Client: The target is an OmpA family protein from Croceimicrobium.

Target sequence: MLVFFEFDSHRIQTLEAQRLFEWLDDNGNRNAQLYVLEAHADNTGPTEYNDALKLKRAETVKDFLMRQGISGRKIVIRPESEIQEQTKPDFLYRRVRIILQ

Starting minibinder: SREEIKAKLGDWKAILEELAKALEKNPDNLAKAMEEIKKIAEKYGLTPEVQRYHLAKLLDKYEEMEGEDAEKIVEILETKISEVAKQQ

Backbone model:
Amino acid sequence: MLVFFEFDSHRIQTLEAQRLFEWLDDNGNRNAQLYVLEAHADNTGPTEYNDALKLKRAETVKDFLMRQGISGRKIVIRPESEIQEQTKPDFLYRRVRIILQ
Amino acid sequence: SREEIKAKLGDWKAILEELAKALEKNPDNLAKAMEEIKKIAEKYGLTPEVQRYHLAKLLDKYEEMEGEDAEKIVEILETKISEVAKQQ
């Protein structure tokens, strides 16, 4: 699942939070062994600020999952190891991917 | 509220089904697929925010699927989500 964010924000907006609630209630997604949170790396002009913002976004998603009863020990924040050229509009890169393992 | 949104999701299921059918009808024709999505959004009076919600739910579905058609549908969805995001 992809969690999207507004420009320069790490807040989960109301409708995005609703979409995340529904995803957790669907298909046993509350019962995964591991939740890997992948913050997307931006290659167009990396700065310490941009890297910090991506981490804050992942931490916000982690806090959301924990408030929904998921153990913090099941949640891992993984920095994106792949360098990707920004071939898509900026909105699509303002995201955190939740990967179930 | 969350209860109010949930009460309206029944109607939104029909919108998701109609959007999915439009995407699967024209996976090879981005322009035609985007026009069909626009017509559905107009038919149901979808605001940009609600449109993004539905498109993002479909993106979650097709991103987990295998196959060339699913990959093309993901590209259409990403393009449309970005277009709608610029309208805000």
């Amino acid at each position: 699942m992809l969690v999207f964010f507004e420009f320069d924000s790490h807040r989960i907006q109301t409708l995005e939070a609703q979409r995340l609630f529904e995803w957790l209630d669907d298909n046993g997604n509350r019962n995964a062994q591991l939740y890997v949170l992948e913050a997307h790396a931006d290659n167009t002009g990396p700065t310490e600020y941009n890297d910090a913002l991506k981490l804050k976004r992942a931490e916000t998603v982690k806090d959301f999952l924990m408030r929904q009863g998921i153990s913090g020990r099941k949640i891992v924040i993984r920095p994106e190891s792949e360098i990707q050229e920004q071939t898509k509009p900026d909105f699509l890169y303002r995201r955190v991917r939740i990967i179930l393992q | 509220s969350r209860e109010e949104i949930k009460a309206k999701l029944g109607d939104w299921k029909a919108i998701l089904e109609e959007l999915a059918k439009a995407l699967e009808k024209n996976p090879d024709n981005l322009a035609k697929a985007m026009e069909e999505i626009k017509k559905i959004a107009e038919k149901y009076g979808l605001t940009p925010e609600v449109q993004r919600y539905h498109l993002a739910k479909l993106l979650d579905k097709y991103e987990e699927m295998e196959g060339e058609d699913a990959e093309k549908i993901v590209e259409i969805l990403e393009t449309k989500i970005s277009e709608v995001a610029k309208q805000q």

Consultant: All structures and binding changes here are computed predictions, not measurements.

Client: Binder Arg2 rests against target Phe21, and binder Glu63 forms a salt bridge with target Arg97. Does R2V+E63V weaken the binder's hold?

Consultant: Yes, the predicted hold is far weaker, so the starting design stays. No reliable bound arrangement emerges. A greasy valine may be a poor neighbor for the charged Arg97, but either change could be responsible.

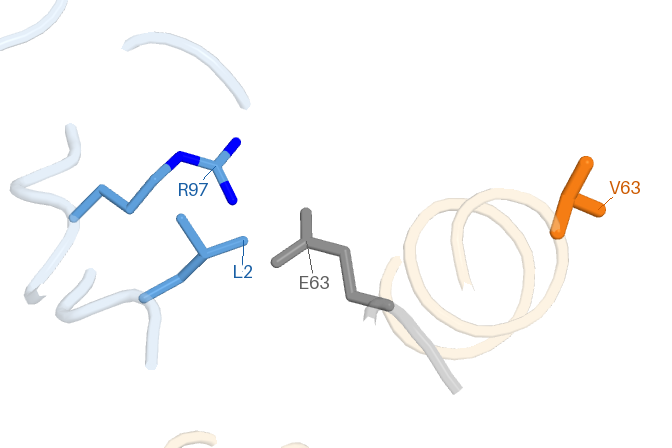
E63V overlaid on the earlier pose, with the old side chain gray, the new one orange, and target Leu2 and Arg97 blue. Here and below, any dashes link polar atoms that lie close in one sampled model; a bond that most other predictions lack is treated as absent in the text.

Client: Binder Thr47, in a loop, has no stable target contact, while binder Glu63 pairs with target Arg97. With T47S+E63L, would binding remain the same?

Consultant: No, predicted binding drops sharply, and the binder's placement is uncertain. A second hydrophobic replacement suggests that position 63 prefers polar side chains, though the loop change may contribute.

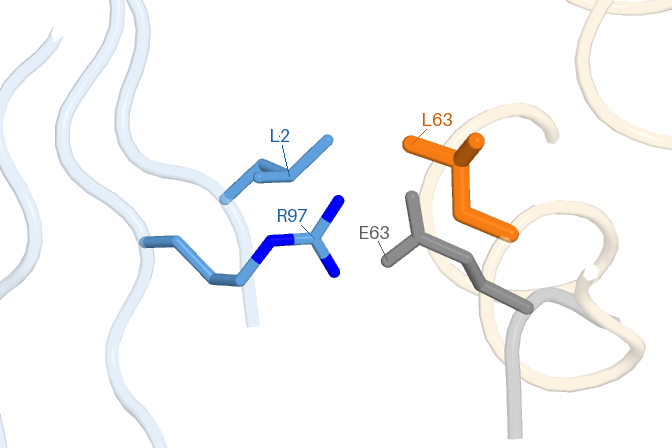
E63L beside target Leu2 and Arg97.

Client: Binder Lys8 in helix 1 and Trp12 in helix 2 make no lasting target contact. Which way, if any, would K8M+W12P move binding?

Consultant: Upward, in the prediction, so both changes carry forward. Met8 only grazes target Leu15, and Pro12 still has no consistent partner. These contacts hardly explain the gain.

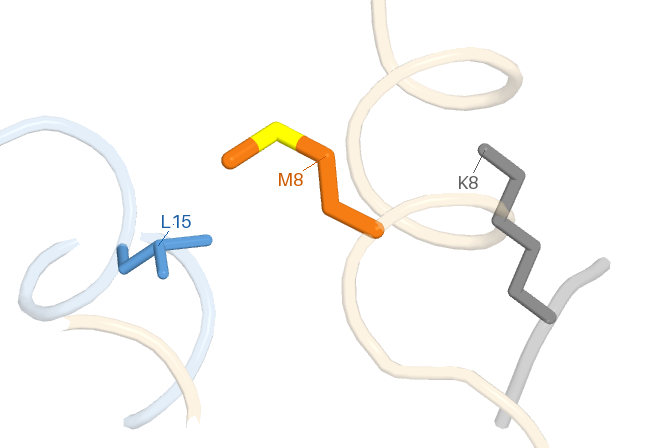
K8M near target Leu15, with the old binder overlaid on the new pose.

Client: Binder Lys57 in helix 4 lies against target Arg19 and forms a salt bridge with target Glu22. Binder Ile81 in helix 5 touches target Phe91. Does K57Q+I81L loosen the hold?

Consultant: No, the modelled hold becomes far firmer, making this the best design so far. Gln57 gives up the salt bridge but hydrogen-bonds to Arg19, while Leu81 reaches both Phe4 and Phe91 of the target. A neutral amide probably suits the arginine better than another positive charge, and leucine's shape may fit the two rings better. Their shares can't be separated.

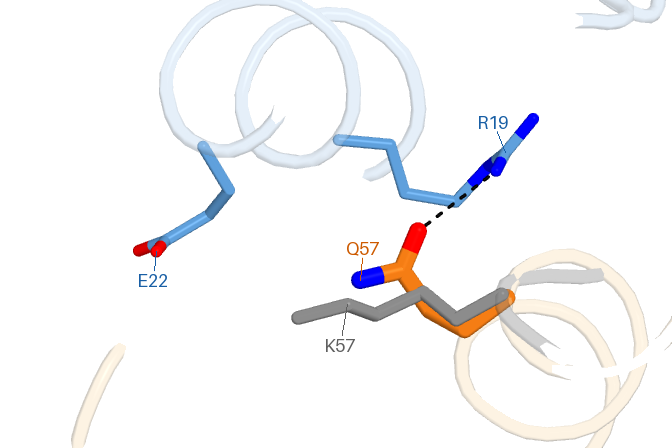
K57Q with target Arg19 and Glu22.

Client: Binder Gln57 now hydrogen-bonds to target Arg19, and binder Glu63 still pairs with target Arg97. If Q57N+E63R were the only difference, would binding stay the same?

Consultant: Yes, it is predicted to stay about the same, and the candidate isn't adopted. Asn57 keeps the hydrogen bond. Arg63 leans on target Leu2, with its positive charge close to Arg97. The salt bridge therefore looks dispensable, perhaps because arginine offers some packing while keeping a water-friendly tip.

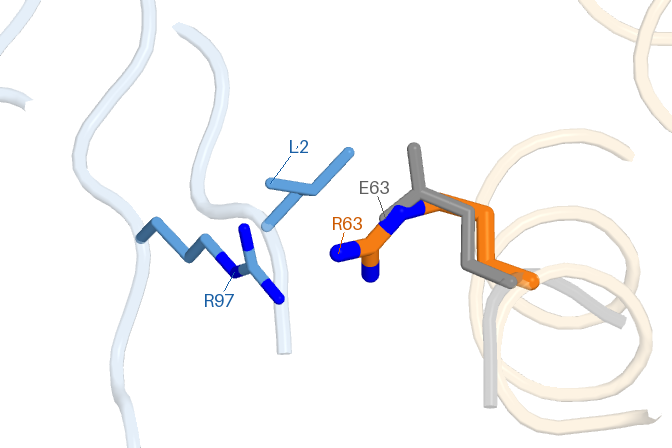
E63R with target Leu2 and Arg97.

Client: In binder helix 4, Glu49 touches target Leu15, and Ala56 sits against target Phe4 and Arg19. In what direction, if any, would E49D+A56G move binding?

Consultant: Downward, by prediction. Asp49 scarcely reaches Leu15, and Gly56 loses alanine's packing, although its backbone hydrogen-bonds to Arg19. Both changes remove a carbon from the interface, which may loosen the fit, and glycine also tends to destabilize helices.

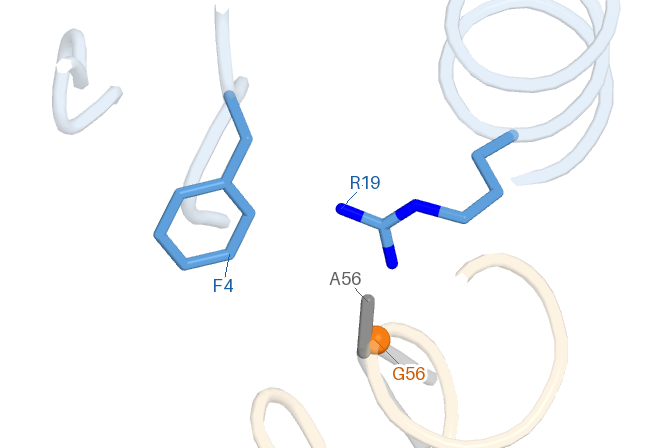
A56G beside target Phe4 and Arg19.

Client: Binder Ile5 contacts target Thr14 and Gln18. Binder Glu78 lies against target Lys88 and Leu92, forming a salt bridge with the lysine. Does I5N+E78I reduce the hold?

Consultant: Yes, the expected hold is greatly reduced, with no dependable structure for the complex. Isoleucine cannot pair with lysine's charge, and asparagine offers less nonpolar surface at position 5. Either loss could matter.

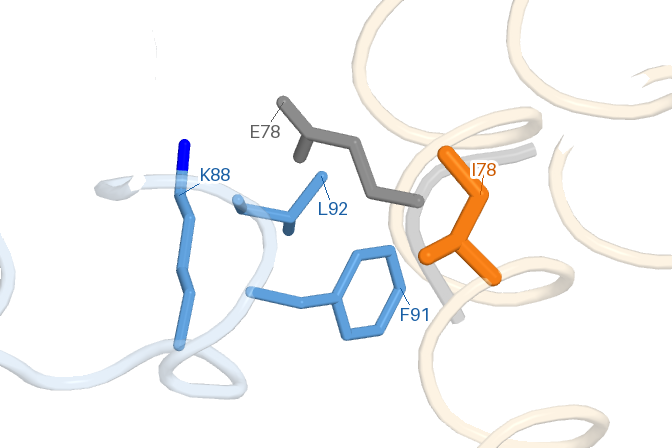
E78I with target Lys88, Phe91 and Leu92.

Client: Binder Leu59 covers Leu2 and Phe4 on a target strand, and binder Glu63 pairs with target Arg97. Would L59V+E63M leave binding unchanged?

Consultant: No, computed binding falls steeply. Val59 loses Phe4 and only brushes Leu2. Met63 rests on Leu2 without the salt bridge, and the backbone of binder Ala56 gains a hydrogen bond to target Arg19. Valine is probably too short for this patch, though a hydrophobic residue at 63 is again a suspect.

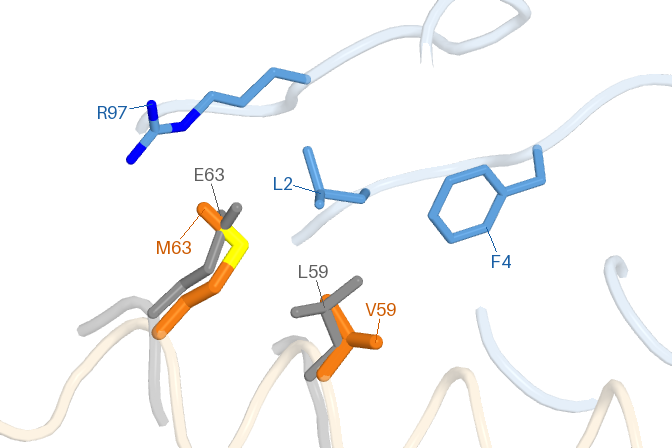
L59V+E63M with target Leu2, Phe4 and Arg97.

Client: Binder Glu49 meets target Leu15, and binder Ala85 meets target Phe91. Where, if anywhere, would E49I+A85K take binding?

Consultant: Far downward, in the prediction, and the binder finds no convincing placement. A long, charged lysine may not fit where alanine meets the aromatic ring, but I can't exclude an effect from Ile49.

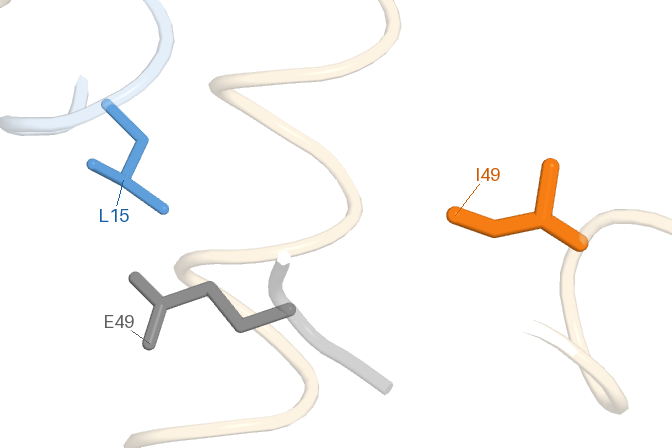
E49I near target Leu15, overlaid on the earlier pose.

Client: Binder Tyr53 spans Leu15, Gln18 and Arg19 on a target helix, and binder Gln57 both touches and hydrogen-bonds to that arginine. Does Y53K+Q57N weaken the hold?

Consultant: Yes, the predicted hold is much weaker. Lys53 reaches the same three residues and adds a salt bridge to target Glu22. Asn57 keeps only its hydrogen bond, and binder Ile5 loses target Thr14. Since Q57N appears tolerated in an earlier candidate, suspicion falls on losing tyrosine's broad ring, which a flexible chain may replace poorly.

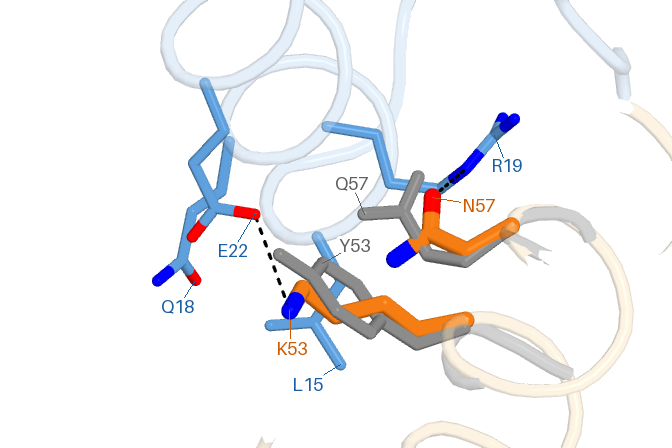
Y53K+Q57N with target Leu15, Gln18, Arg19 and Glu22.

Client: Binder Leu9 lightly brushes target Leu15 and Gln18, while binder Tyr53 covers both and target Arg19. With L9S+Y53E, would binding remain the same?

Consultant: No, it is expected to decrease greatly, with no trustworthy bound structure. Both changes remove nonpolar surface near Leu15, and Glu53 might also be repelled by target Glu22.

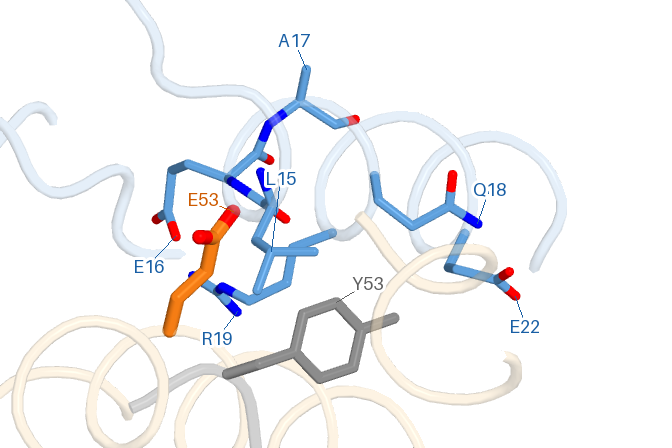
Y53E overlaid on the earlier pose, near target Leu15, Gln18, Arg19 and Glu22.

Client: Binder Ile5 touches target Thr14 and Gln18, and binder Leu81 touches target Phe4 and Phe91. Which way, if any, would I5L+L81F shift binding?

Consultant: Sharply downward, as modelled. Phe81 keeps both rings and adds target Leu92, but Leu5 retains only Thr14. Elsewhere, binder Tyr53 loses target Gln18, and binder Leu59 loses target Leu2. The bulkier ring may nudge the binder out of position, although the reshaped side chain at 5 could contribute.

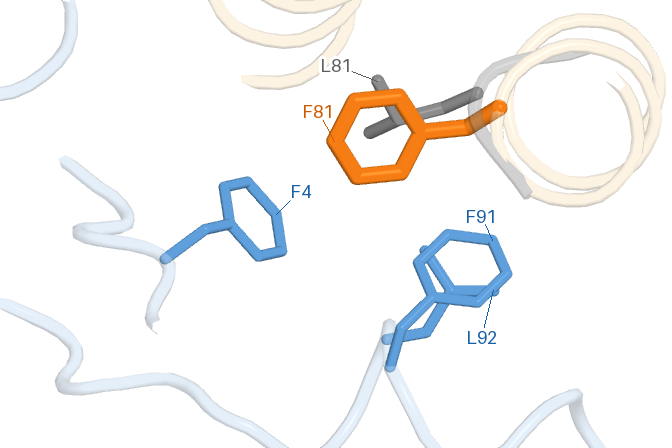
L81F among target Phe4, Phe91 and Leu92.

Client: Binder Arg52 in helix 4 forms a salt bridge with target Glu6 and rests on target Phe91. Binder Lys86 in helix 5 has no regular target partner. Does R52Q+K86A reduce the hold?

Consultant: No, the predicted hold becomes firmer, and both changes join the best design so far. Gln52 loses the salt bridge and just skims Phe91, while Ala86 makes no stable contact. The contacts don't account for the improvement. Removing two positive charges might help near the target's arginines and lysines, but that is conjecture.

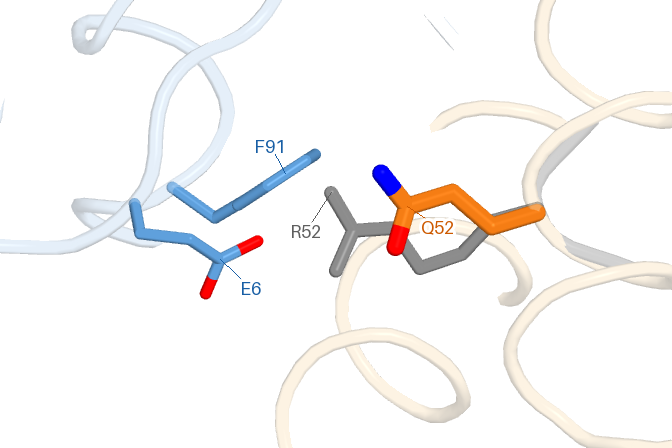
R52Q with target Glu6 and Phe91.

Client: Binder Tyr53 still covers target Leu15, Gln18 and Arg19, and binder Ser82 sits against Pro89 in a target loop. If Y53K+S82I were the only difference, would binding stay level?

Consultant: No, computed binding drops a long way, leaving the complex's arrangement unresolved. This again suggests that the ring at 53 matters, and isoleucine may also crowd the proline.

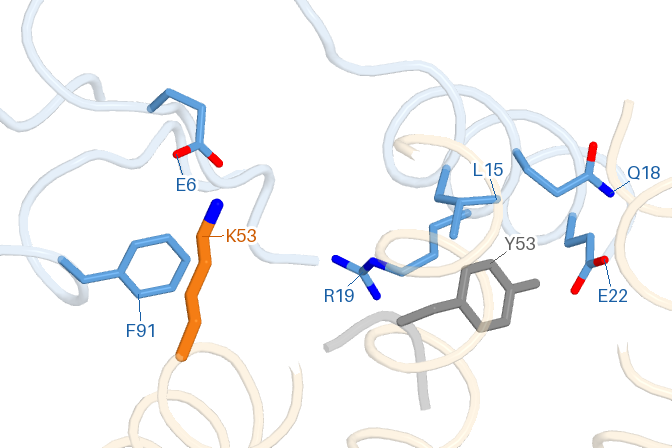
Y53K overlaid on the earlier pose, with target residues including Leu15, Gln18, Arg19 and Glu22.

Client: Binder Ile5 contacts target Thr14 and Gln18, while binder Val50 in helix 4 just reaches target Leu15. In what direction, if any, would I5L+V50I move binding?

Consultant: Downward, according to the prediction. Ile50 makes fuller contact with Leu15, but Leu5 again loses Gln18. Isoleucine's branching may suit position 5 better, though neither candidate carrying I5L isolates it.

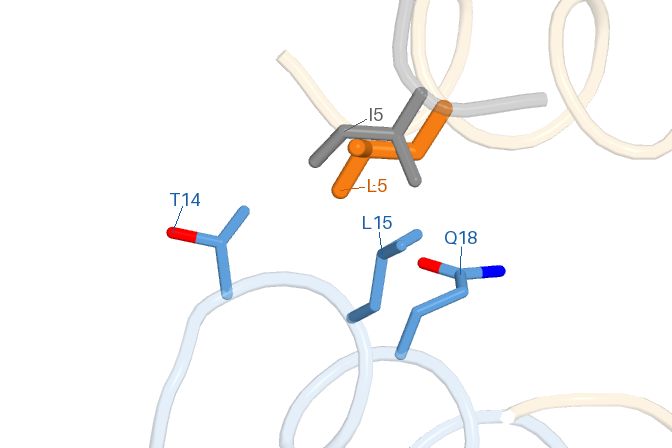
I5L beside target Thr14, Leu15 and Gln18.

Client: Binder Leu9 now rests on target Leu15, and binder Leu59 on target Leu2 and Phe4. Does L9V+L59R loosen the hold?

Consultant: Yes, the modelled hold is far looser, with no reliable docking position. Arginine probably brings an unwelcome charge to the hydrophobic patch, and the shorter valine may fall short of Leu15.

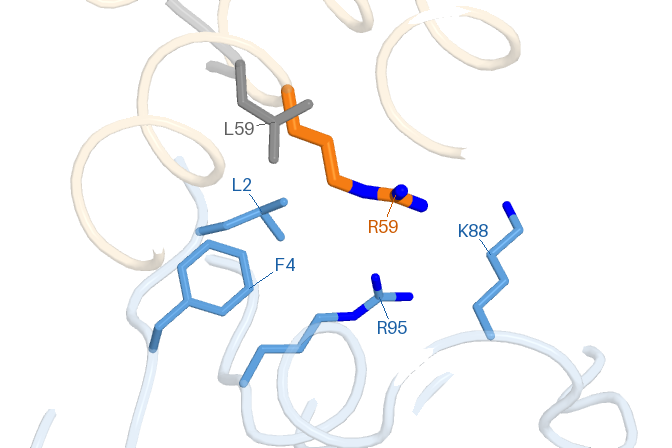
L59R with target Leu2, Phe4, Lys88 and Arg95.

Client: Binder Gln57 hydrogen-bonds to target Arg19, and binder Ser82 touches target Pro89. Would binding remain the same with Q57D+S82L?

Consultant: No, predicted binding decreases greatly, and the bound arrangement is unclear. Aspartate could in principle attract Arg19, but it might also repel target Glu22. Leucine, like isoleucine, may be too bulky at 82.

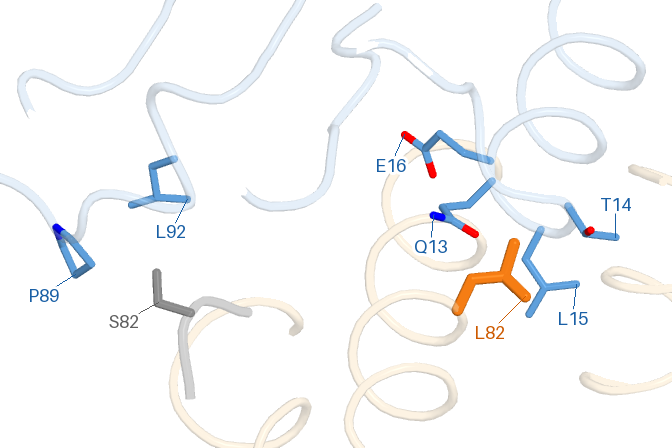
S82L overlaid on the earlier pose, with target residues including Pro89 and Leu92.

Client: Which design comes out best overall?

Consultant: The one carrying K8M+W12P+R52Q+K57Q+I81L+K86A. It is predicted to bind far better than the start, with a confidently modelled interface.

Final sequence: SREEIKAMLGDPKAILEELAKALEKNPDNLAKAMEEIKKIAEKYGLTPEVQQYHLAQLLDKYEEMEGEDAEKIVEILETKLSEVAAQQ

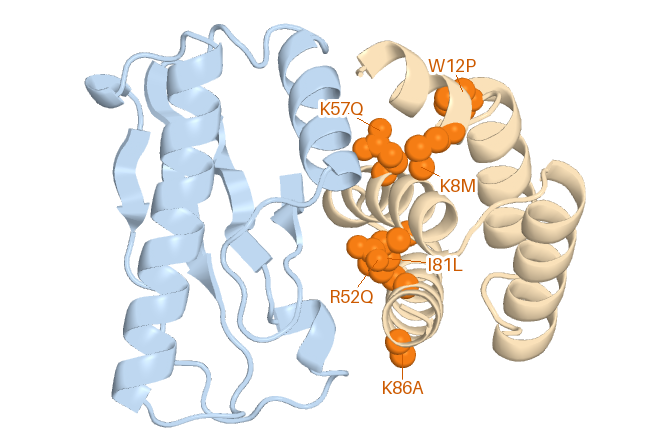
The final complex, with the target pale blue, the binder pale orange, and side chains that differ from the start as orange spheres.

Client: What does this target want from a binder?

Consultant: The predictions favor an interface carried by binder helices 4 and 5, with support from helix 1. Because the changes come in pairs, individual preferences remain inferences.

Against the target helix spanning Thr14 to Arg19, they favor a binder with a broad ring at Tyr53, hydrophobic Ile5 and Leu9, the reach of Glu49, and a neutral amide at 57 to hydrogen-bond with target Arg19. Over target Leu2, Phe4 and Phe91, they favor leucines at binder positions 59 and 81, with small Ala56, Ser82 and Ala85 where the chains come close.

Binder Asp60 pairs with target Arg19 and hydrogen-bonds to the backbone of target Leu2, though no candidate tests it. Binder Glu78 pairs with target Lys88, and binder position 63 appears to accept a long side chain of either charge.

The predictions argue against charge at 53, a shorter or charged residue at 59, hydrophobic residues at 63 or 78, and extra bulk at 81, 82 or 85. Overall, they favor well-fitted packing more consistently than additional salt bridges.